Interviewer: The binder covers a patch of strands, loops and short helices on a lipocalin-like domain-containing protein from an unclassified Gemmatimonadota bacterium.

The target is: MKRIQRLLAVSAVAAVACSDSFQPSVSNVSGIYQAQSFTTTDNAGTHDWIVAGASLELLLTPQGTSSGQLVVPDTTASGGFLIALLIGSWTLTGDIIKFDQAVDTFVRDLAWIATKDRLTADQTLGTGTRIKVVLTRQPL

The starting nanobody is: EVQLVESGGGLVQTGDSLRLSCAASGSISSIDSMAWFRQAPGKQRELVARVSDIFPIQYADFAKVRFTISRDTAKQTVYLQMSSLRPEDTAVYYCAVITVRGTYWGQGTQVTVSS

Backbone model:
């Protein structure tokens, strides 16, 4: 049985990448990013993960390493939080950032669009769930 | 309502590999997760592995090295690849969908590992 990738066609991502006001480079994309918004949308509606208590922080170094943390509320009866350490590497191709991290989260699976002081992912997964995340570069 | 159908269980020998499959029908939301649990005779049902759109993949300690959970997201199907099987892995394996309102269970599939 062949594995089917969860990523959908990338045509919408390419359209966003045509902005001419910012040209991503390793130096101007590096930094600390925190999620300003983080939502999923499905047949049941839109769920705001920031309001629910989630957080996402990423450090991108000029050397191509990544670190950071994804914290997500656990929806089981016991509650609590699930935490992933986002240690690995990042690459930039055009305006697209990809992460290569040991922990298997959506952060590793998605393509991220770099614009000035922002990383954005907006994709519909194979489940039909649309995941939207806006990370904002933090001042030093 | 969610309906779950497991397959792939059977009798194998120590050291063998086995792949379990579970297909879900019905609506599964982005805050829900799919999981494998197991229950050996006389023991409580225990989590093996759990996956969702958002949550990091979780493995029980006994499963971290030898088992891999994966998903065919287009078909709402979850798999459990089990390798280096041991007699203590003998159990009924249950597919589950975990929601805030409760857990939906499959009928279970028997895995028996002989020495």
């Amino acid at each position: 049985m062949k594995r089917i990738q969860r990523l959908l066609a990338v045509s919408a991502v390419a359209a966003v990448a045509c902005s001419d006001s910012f040209q991503p480079s390793v130096s101007n994309v590096s930094g600390i990013y925190q999620a300003q918004s983080f939502t999923t949308t499905d047949n049941a509606g839109t769920h705001d993960w920031i309001v629910a208590g989630a957080s996402l922080e990423l450090l991108l170094t000029p050397q191509g390493t990544s670190s950071g943390q994804l914290v997500v509320p656990d929806t089981t009866a016991s509650g609590g939080f699930l935490i992933a350490l986002l240690i690995g590497s990042w690459t930039l191709t055009g305006d697209i950032i990809k992460f290569d991290q040991a922990v298997d989260t959506f952060v590793r699976d998605l393509a991220w669009i770099a614009t000035k002081d922002r990383l954005t992912a907006d994709q519909t997964l194979g489940t039909g769930t649309r995941i939207k995340v806006v990370l904002t570069r933090q001042p030093l | 309502e969610v309906q779950l159908v497991e397959s792939g269980g059977g009798l194998v020998q120590t050291g063998d590999s086995l792949r379990l499959s579970c297909a879900a029908s019905g609506s599964i939301s982005s805050i829900d997760s799919m999981a494998w649990f197991r229950q050996a005779p006389g023991k409580q049902r225990e989590l093996v592995a759990r996956v969702s759109d958002i949550f990091p993949i979780q493995y029980a300690d006994f499963a971290k090295v030898r088992f891999t959970i994966s998903r065919d997201t287009a078909k709402q199907t979850v798999y459990l690849q089990m390798s280096s099987l041991r007699p203590e892995d003998t159990a009924v394996y249950y597919c589950a969908v975990i929601t805030v309102r409760g857990t939906y269970w499959g009928q279970g599939t028997q895995v028996t590992v002989s020495s």

Numbering runs sequentially along each chain, without an antibody scheme. How do the two meet?

Designer: The binder's CDR2 lies against a hydrophobic patch that includes the target's Phe38, Trp49, Val72 and Phe106, with CDR1 and CDR3 alongside. All structures and outcomes here are computed predictions, plausible but unverified by measurement.

Interviewer: We begin with S33P, I54G, I57T and V100T. The binder's Ser33 has no steady partner. Its Ile54 packs against the target's Phe38, Thr40, Trp49, Val72, Phe106 and Ile131, its Ile57 against Asp104, and its Val100 against Thr75. Is the set tolerated?

Designer: No, predicted affinity falls sharply, and no reliable pose emerges. Glycine probably leaves the hydrophobic patch unfilled, but four mutations share the blame.

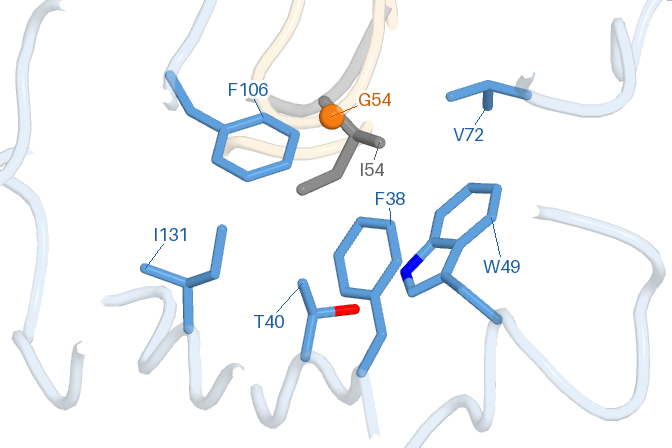
I54G, overlaid on the earlier pose near Phe38, Trp49 and Phe106, with the old side chain gray, the new orange and target residues blue. Dashes in these pictures mark polar contacts in a single prediction; the text counts only contacts that most of the models share.

Interviewer: How does V100P, at the CDR3 contact with the target's Thr75, rank against the incumbent, our best design so far?

Designer: Above it in predicted binding, so it becomes the incumbent. Proline only grazes Thr75, so contacts don't explain the gain; it may stiffen the loop.

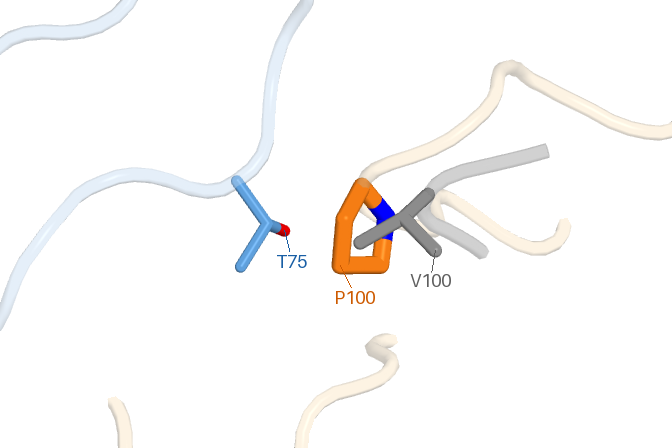
V100P beside the target's Thr75.

Interviewer: Take S30E, I31F, R50K and F55M. The binder's Ser30 hydrogen-bonds to the target's Thr40 and Asp42, Ile31 touches His47 and Trp49, Arg50 forms a salt bridge with Asp74, and Phe55 contacts Trp49, Val72, Pro73, Thr75 and Leu82. Which binds more tightly, variant or incumbent?

Designer: The incumbent, by a wide predicted margin. The variant has no dependable pose. Glutamate near the target's Asp42 could be repelled, though no mutation is isolated.

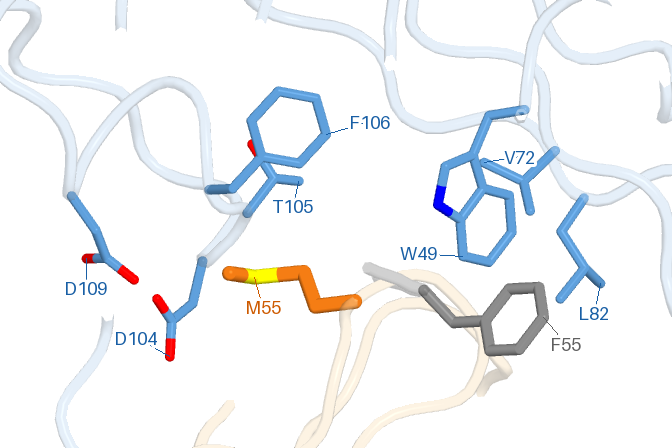
F55M with the target's Trp49, Val72, Leu82 and Phe106.

Interviewer: Is I54L tolerated, at the binder's contact with that Phe38, Trp49 and Phe106 patch?

Designer: No, the predicted loss is large, and the binding mode becomes uncertain. Leucine is equally hydrophobic but branches differently, so shape seems to matter in these surroundings.

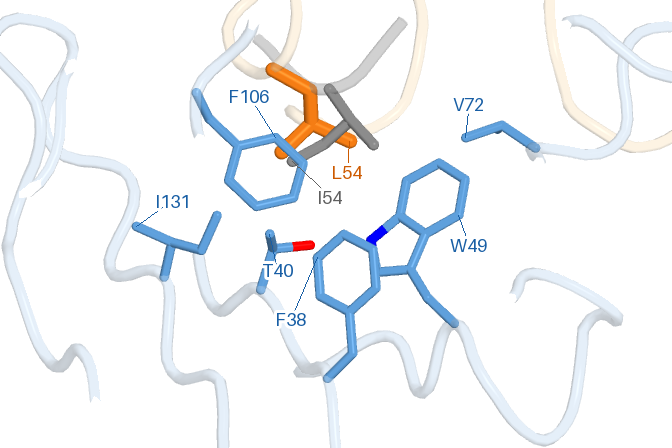
I54L among the target's Phe38, Trp49, Val72 and Phe106.

Interviewer: Where does R50I rank? This CDR2 arginine pairs with the target's Asp74.

Designer: Far below the incumbent in predicted binding, without a trustworthy pose. A short hydrocarbon presumably cannot replace arginine's reach and polar tip.

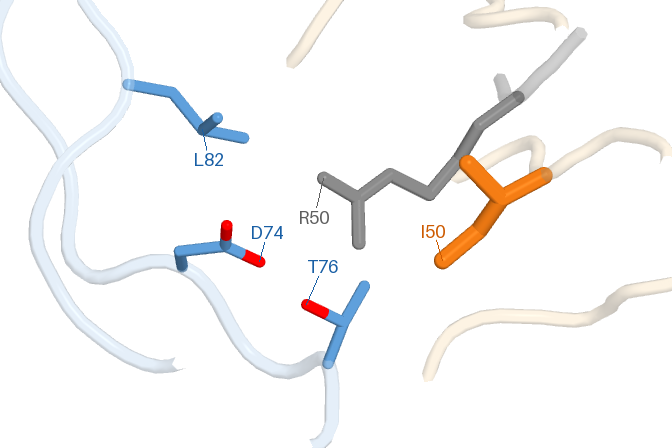
R50I near the target's Asp74, Thr76 and Leu82.

Interviewer: Compare S29Y, I54N, P56Y and Q58I with the incumbent. The binder's Ser29 brushes the target's Asp42, Ile54 fills the hydrophobic patch, Pro56 meets Ala84 and Thr105, and Gln58 meets Leu82.

Designer: The incumbent is expected to bind far more tightly, and the variant finds no convincing placement. Polar asparagine among aromatic rings is one possible cause.

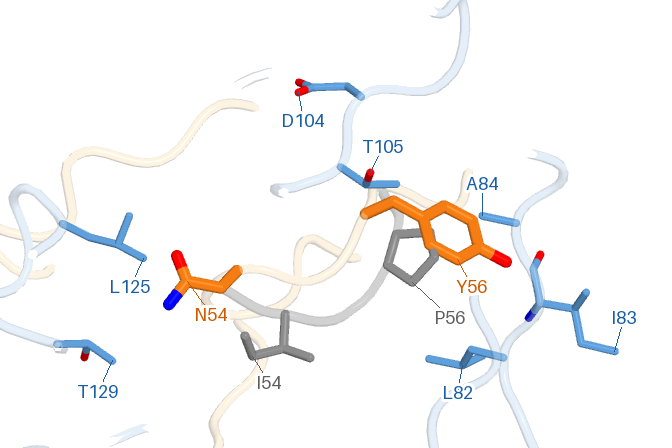
I54N and P56Y, overlaid on the earlier pose near the target's Leu82, Ala84, Thr105 and Leu125.

Interviewer: Are I31F, R50Y, D53I and I57E tolerated together? The binder's Ile31, Arg50 and Ile57 have the partners already described. Its Asp53 lies against the target's Leu125 and hydrogen-bonds to Thr127 and Thr129.

Designer: No, predicted affinity drops steeply, leaving no credible pose. Two polar anchors go, and glutamate may clash with the charge of the target's Asp104, but the effects can't be separated.

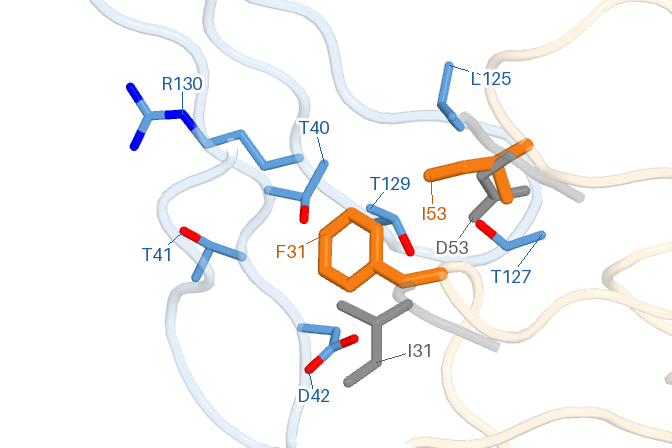
I31F and D53I, overlaid on the earlier pose near the target's Thr40, Asp42, Thr127 and Thr129.

Interviewer: How does I57V rank, where CDR2 rests on the target's Asp104?

Designer: About level in predicted binding, so the incumbent stays. Valine only skims Asp104, and the binder's Ile54 loses the target's Ile131. Both contacts appear to contribute little.

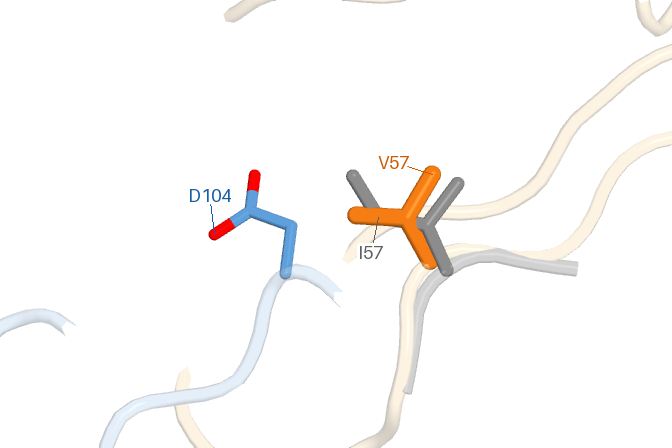
I57V beside the target's Asp104.

Interviewer: With I54M, again at the hydrophobic patch, which design binds more tightly?

Designer: The incumbent, by a large predicted gap. The variant has no settled pose. Flexible methionine may fit this spot less well than a branched side chain.

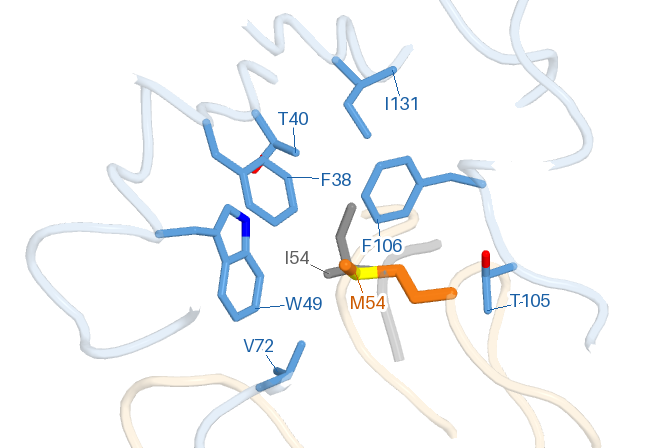
I54M among the target's Phe38, Trp49, Val72 and Phe106.

Interviewer: Are R50S, F55L, P56Y and P100L tolerated? These binder positions touch, respectively, the target's Asp74, the surface around Val72 and Leu82, Ala84 and Thr105, and, faintly, Thr75.

Designer: No, much predicted affinity is lost, along with any reliable pose. Removing the arginine might suffice, given R50I, but an aromatic ring and two prolines also go.

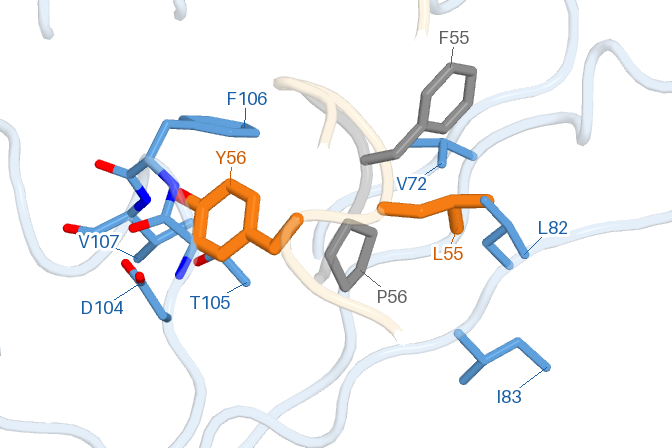
P56Y and F55L, overlaid on the earlier pose near the target's Val72, Leu82 and Thr105.

Interviewer: Where does D53L rank? The binder's aspartate hydrogen-bonds to the target's Thr127 and Thr129.

Designer: Below the incumbent in predicted binding. Leucine packs against Leu125 and Thr129 but loses both hydrogen bonds. The binder's Phe55 gains the target's Ile83 and Ala84 while losing Thr75, Pro56 gains Val103, and Ile54 loses Thr40 and Ile131. The new packing apparently can't replace a polar partner for the threonines.

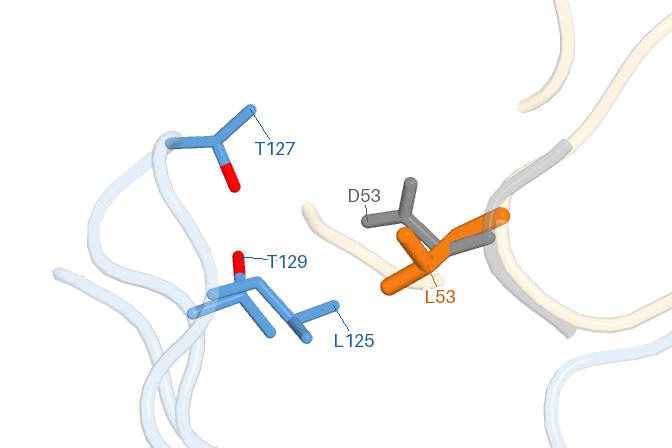
D53L with the target's Leu125, Thr127 and Thr129.

Interviewer: Compare I31G, I54P, F55H and I98P with the incumbent. The binder's Ile31, Ile54 and Phe55 all touch the target's Trp49, among other residues, and its Ile98 touches Thr76.

Designer: The incumbent is predicted to bind much more tightly, and the variant's placement is unresolved. Lost hydrophobic bulk or backbone strain from the prolines could be responsible.

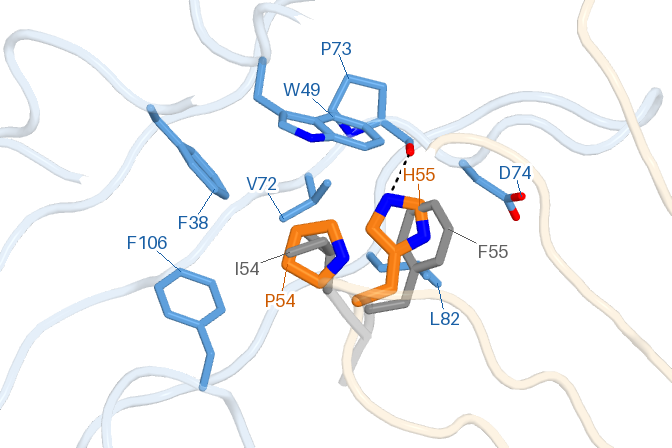
I54P and F55H near the target's Phe38, Trp49, Val72 and Leu82.

Interviewer: Is D32L tolerated? This CDR1 aspartate has no steady contact with the target.

Designer: Yes, and predicted affinity improves greatly, making this the incumbent. Leucine packs against the target's His47 and Trp49, and the pose shifts. The binder's Arg50 gains hydrogen bonds to the target's Thr76, side chain and backbone, and framework Phe37 packs against it too. The binder's Ser30 loses Thr40 and its backbone bond to Asp42. Trading an idle charge for a hydrophobic group beside those rings probably drives the gain.

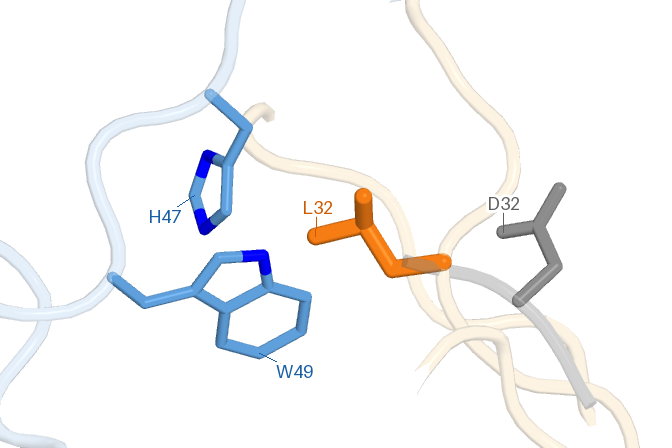
D32L against the target's His47 and Trp49.

Interviewer: How does I28G rank? This CDR1 isoleucine just brushes the target's Ala44.

Designer: Roughly level in predicted binding, so the incumbent stands. Glycine brushes Ala44 too, and the binder's framework Thr73 picks up the target's Thr127. The isoleucine side chain seems dispensable.

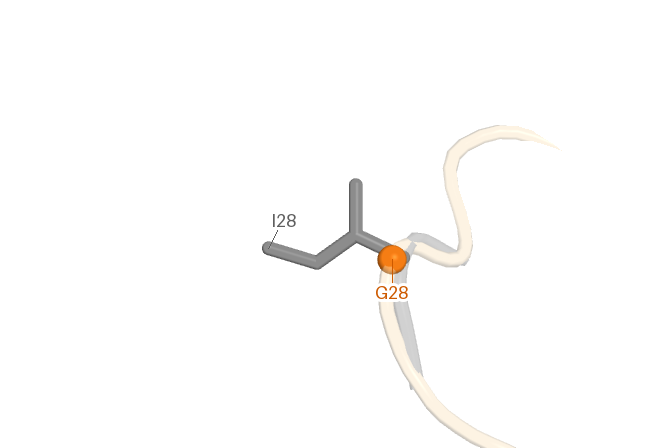
I28G, with no target residue close enough to be drawn.

Interviewer: Compare R50M with the incumbent. The binder's Arg50 now engages the target's Asp74, Thr76 and Leu82.

Designer: The incumbent is far ahead in predicted affinity, and the variant lacks a believable pose. Methionine keeps much of the length, which suggests that arginine's charged, hydrogen-bonding tip is what counts.

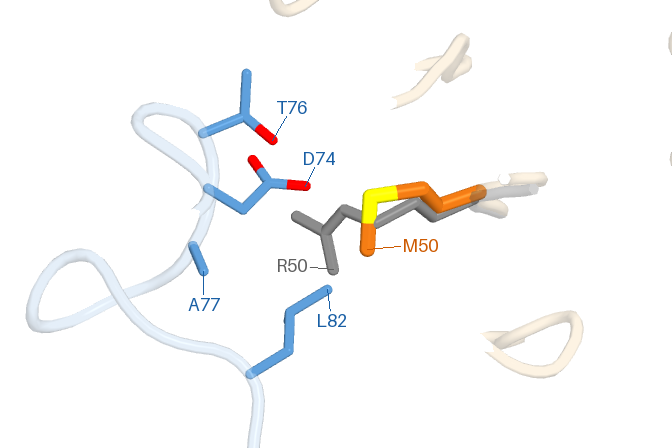
R50M, overlaid on the earlier pose near the target's Asp74, Thr76 and Leu82.

Interviewer: Are S29N, S30D, R50N and I98L tolerated? The binder's Ser29 grazes the target's Ala44, Ser30 hydrogen-bonds to Asp42, Arg50 has those same partners, and Ile98 packs against Asp74 and Thr76.

Designer: No, predicted affinity falls heavily, with no secure pose. Asparagine may be too short to stand in for arginine, and the new aspartate could repel the target's Asp42. Neither is tested alone.

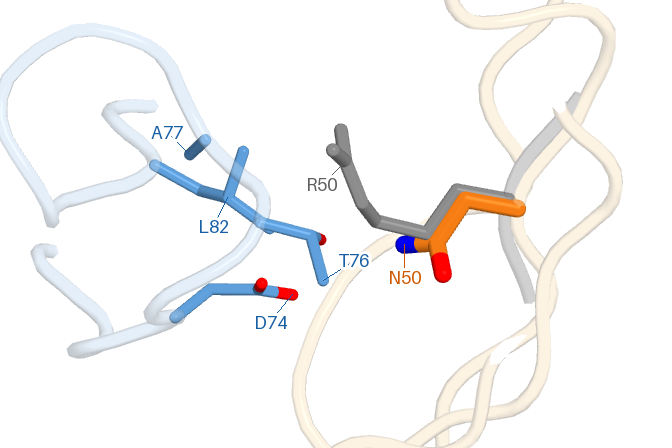
R50N, overlaid on the earlier pose near the target's Asp74, Thr76 and Leu82.

Interviewer: How do I28V, S29L, I54L and I98V rank together? The binder's Ile28 and Ser29 graze the target's Ala44, Ile54 contacts Phe38, Trp49, Val72 and Phe106, and Ile98 meets Asp74 and Thr76.

Designer: Above the incumbent in predicted binding, so all four are kept. Val28 packs against Ala44, while Leu29 and Val98 touch their partners only lightly. Leu54 retains the patch and adds a backbone-to-backbone hydrogen bond with Phe106. The binder's Arg50 loses its salt bridge, and its Trp105 loses the target's Thr76. I54L alone was strongly disfavored earlier, so the shifted pose or the accompanying mutations may accommodate it. No single mutation can take the credit.

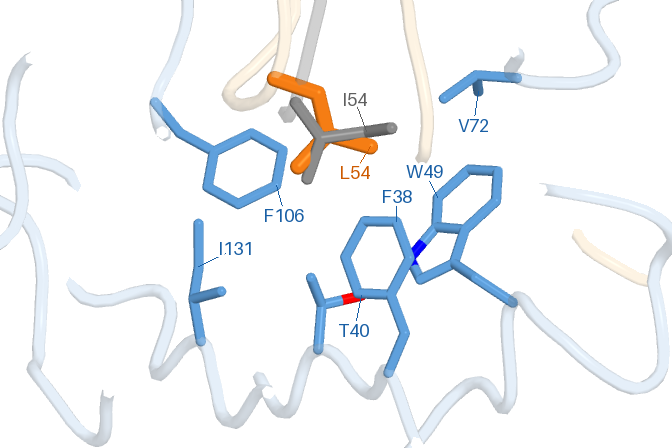
I54L among the target's Phe38, Trp49, Val72 and Phe106.

Interviewer: Which design is best overall?

Designer: That one, carrying I28V, S29L, D32L, I54L, I98V and V100P. Its interface is modelled with confidence, and it is predicted to bind far better than the start.

Its sequence is: EVQLVESGGGLVQTGDSLRLSCAASGSVLSILSMAWFRQAPGKQRELVARVSDLFPIQYADFAKVRFTISRDTAKQTVYLQMSSLRPEDTAVYYCAVVTPRGTYWGQGTQVTVSS

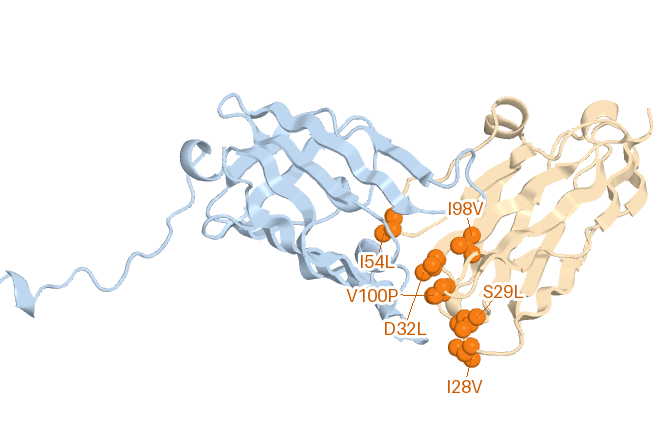
The final complex, target pale blue and binder pale orange, with side chains that differ from the start as orange spheres.

Interviewer: What does this target want from a binder?

Designer: The predictions favor a hydrophobic center with polar anchors around it. Binder position 54 needs a branched hydrophobic side chain against the target's Phe38, Trp49, Val72 and Phe106, with isoleucine or leucine preferred according to context. Leucine at 32 covers the target's His47 and Trp49. The binder's Phe55 and Pro56 extend the packing toward the target's Leu82 and Thr105, though neither was varied alone.

Around that center, the predictions favor arginine at 50, which ends up hydrogen-bonded to the target's Thr76, aspartate at 53 for its Thr127 and Thr129, and proline at 100. Binder positions 28 and 57 accept smaller side chains. What they disfavor is a hydrophobic replacement at 50 or 53, methionine at 54, an unpaired aspartate at 32, and changing several central contacts at once.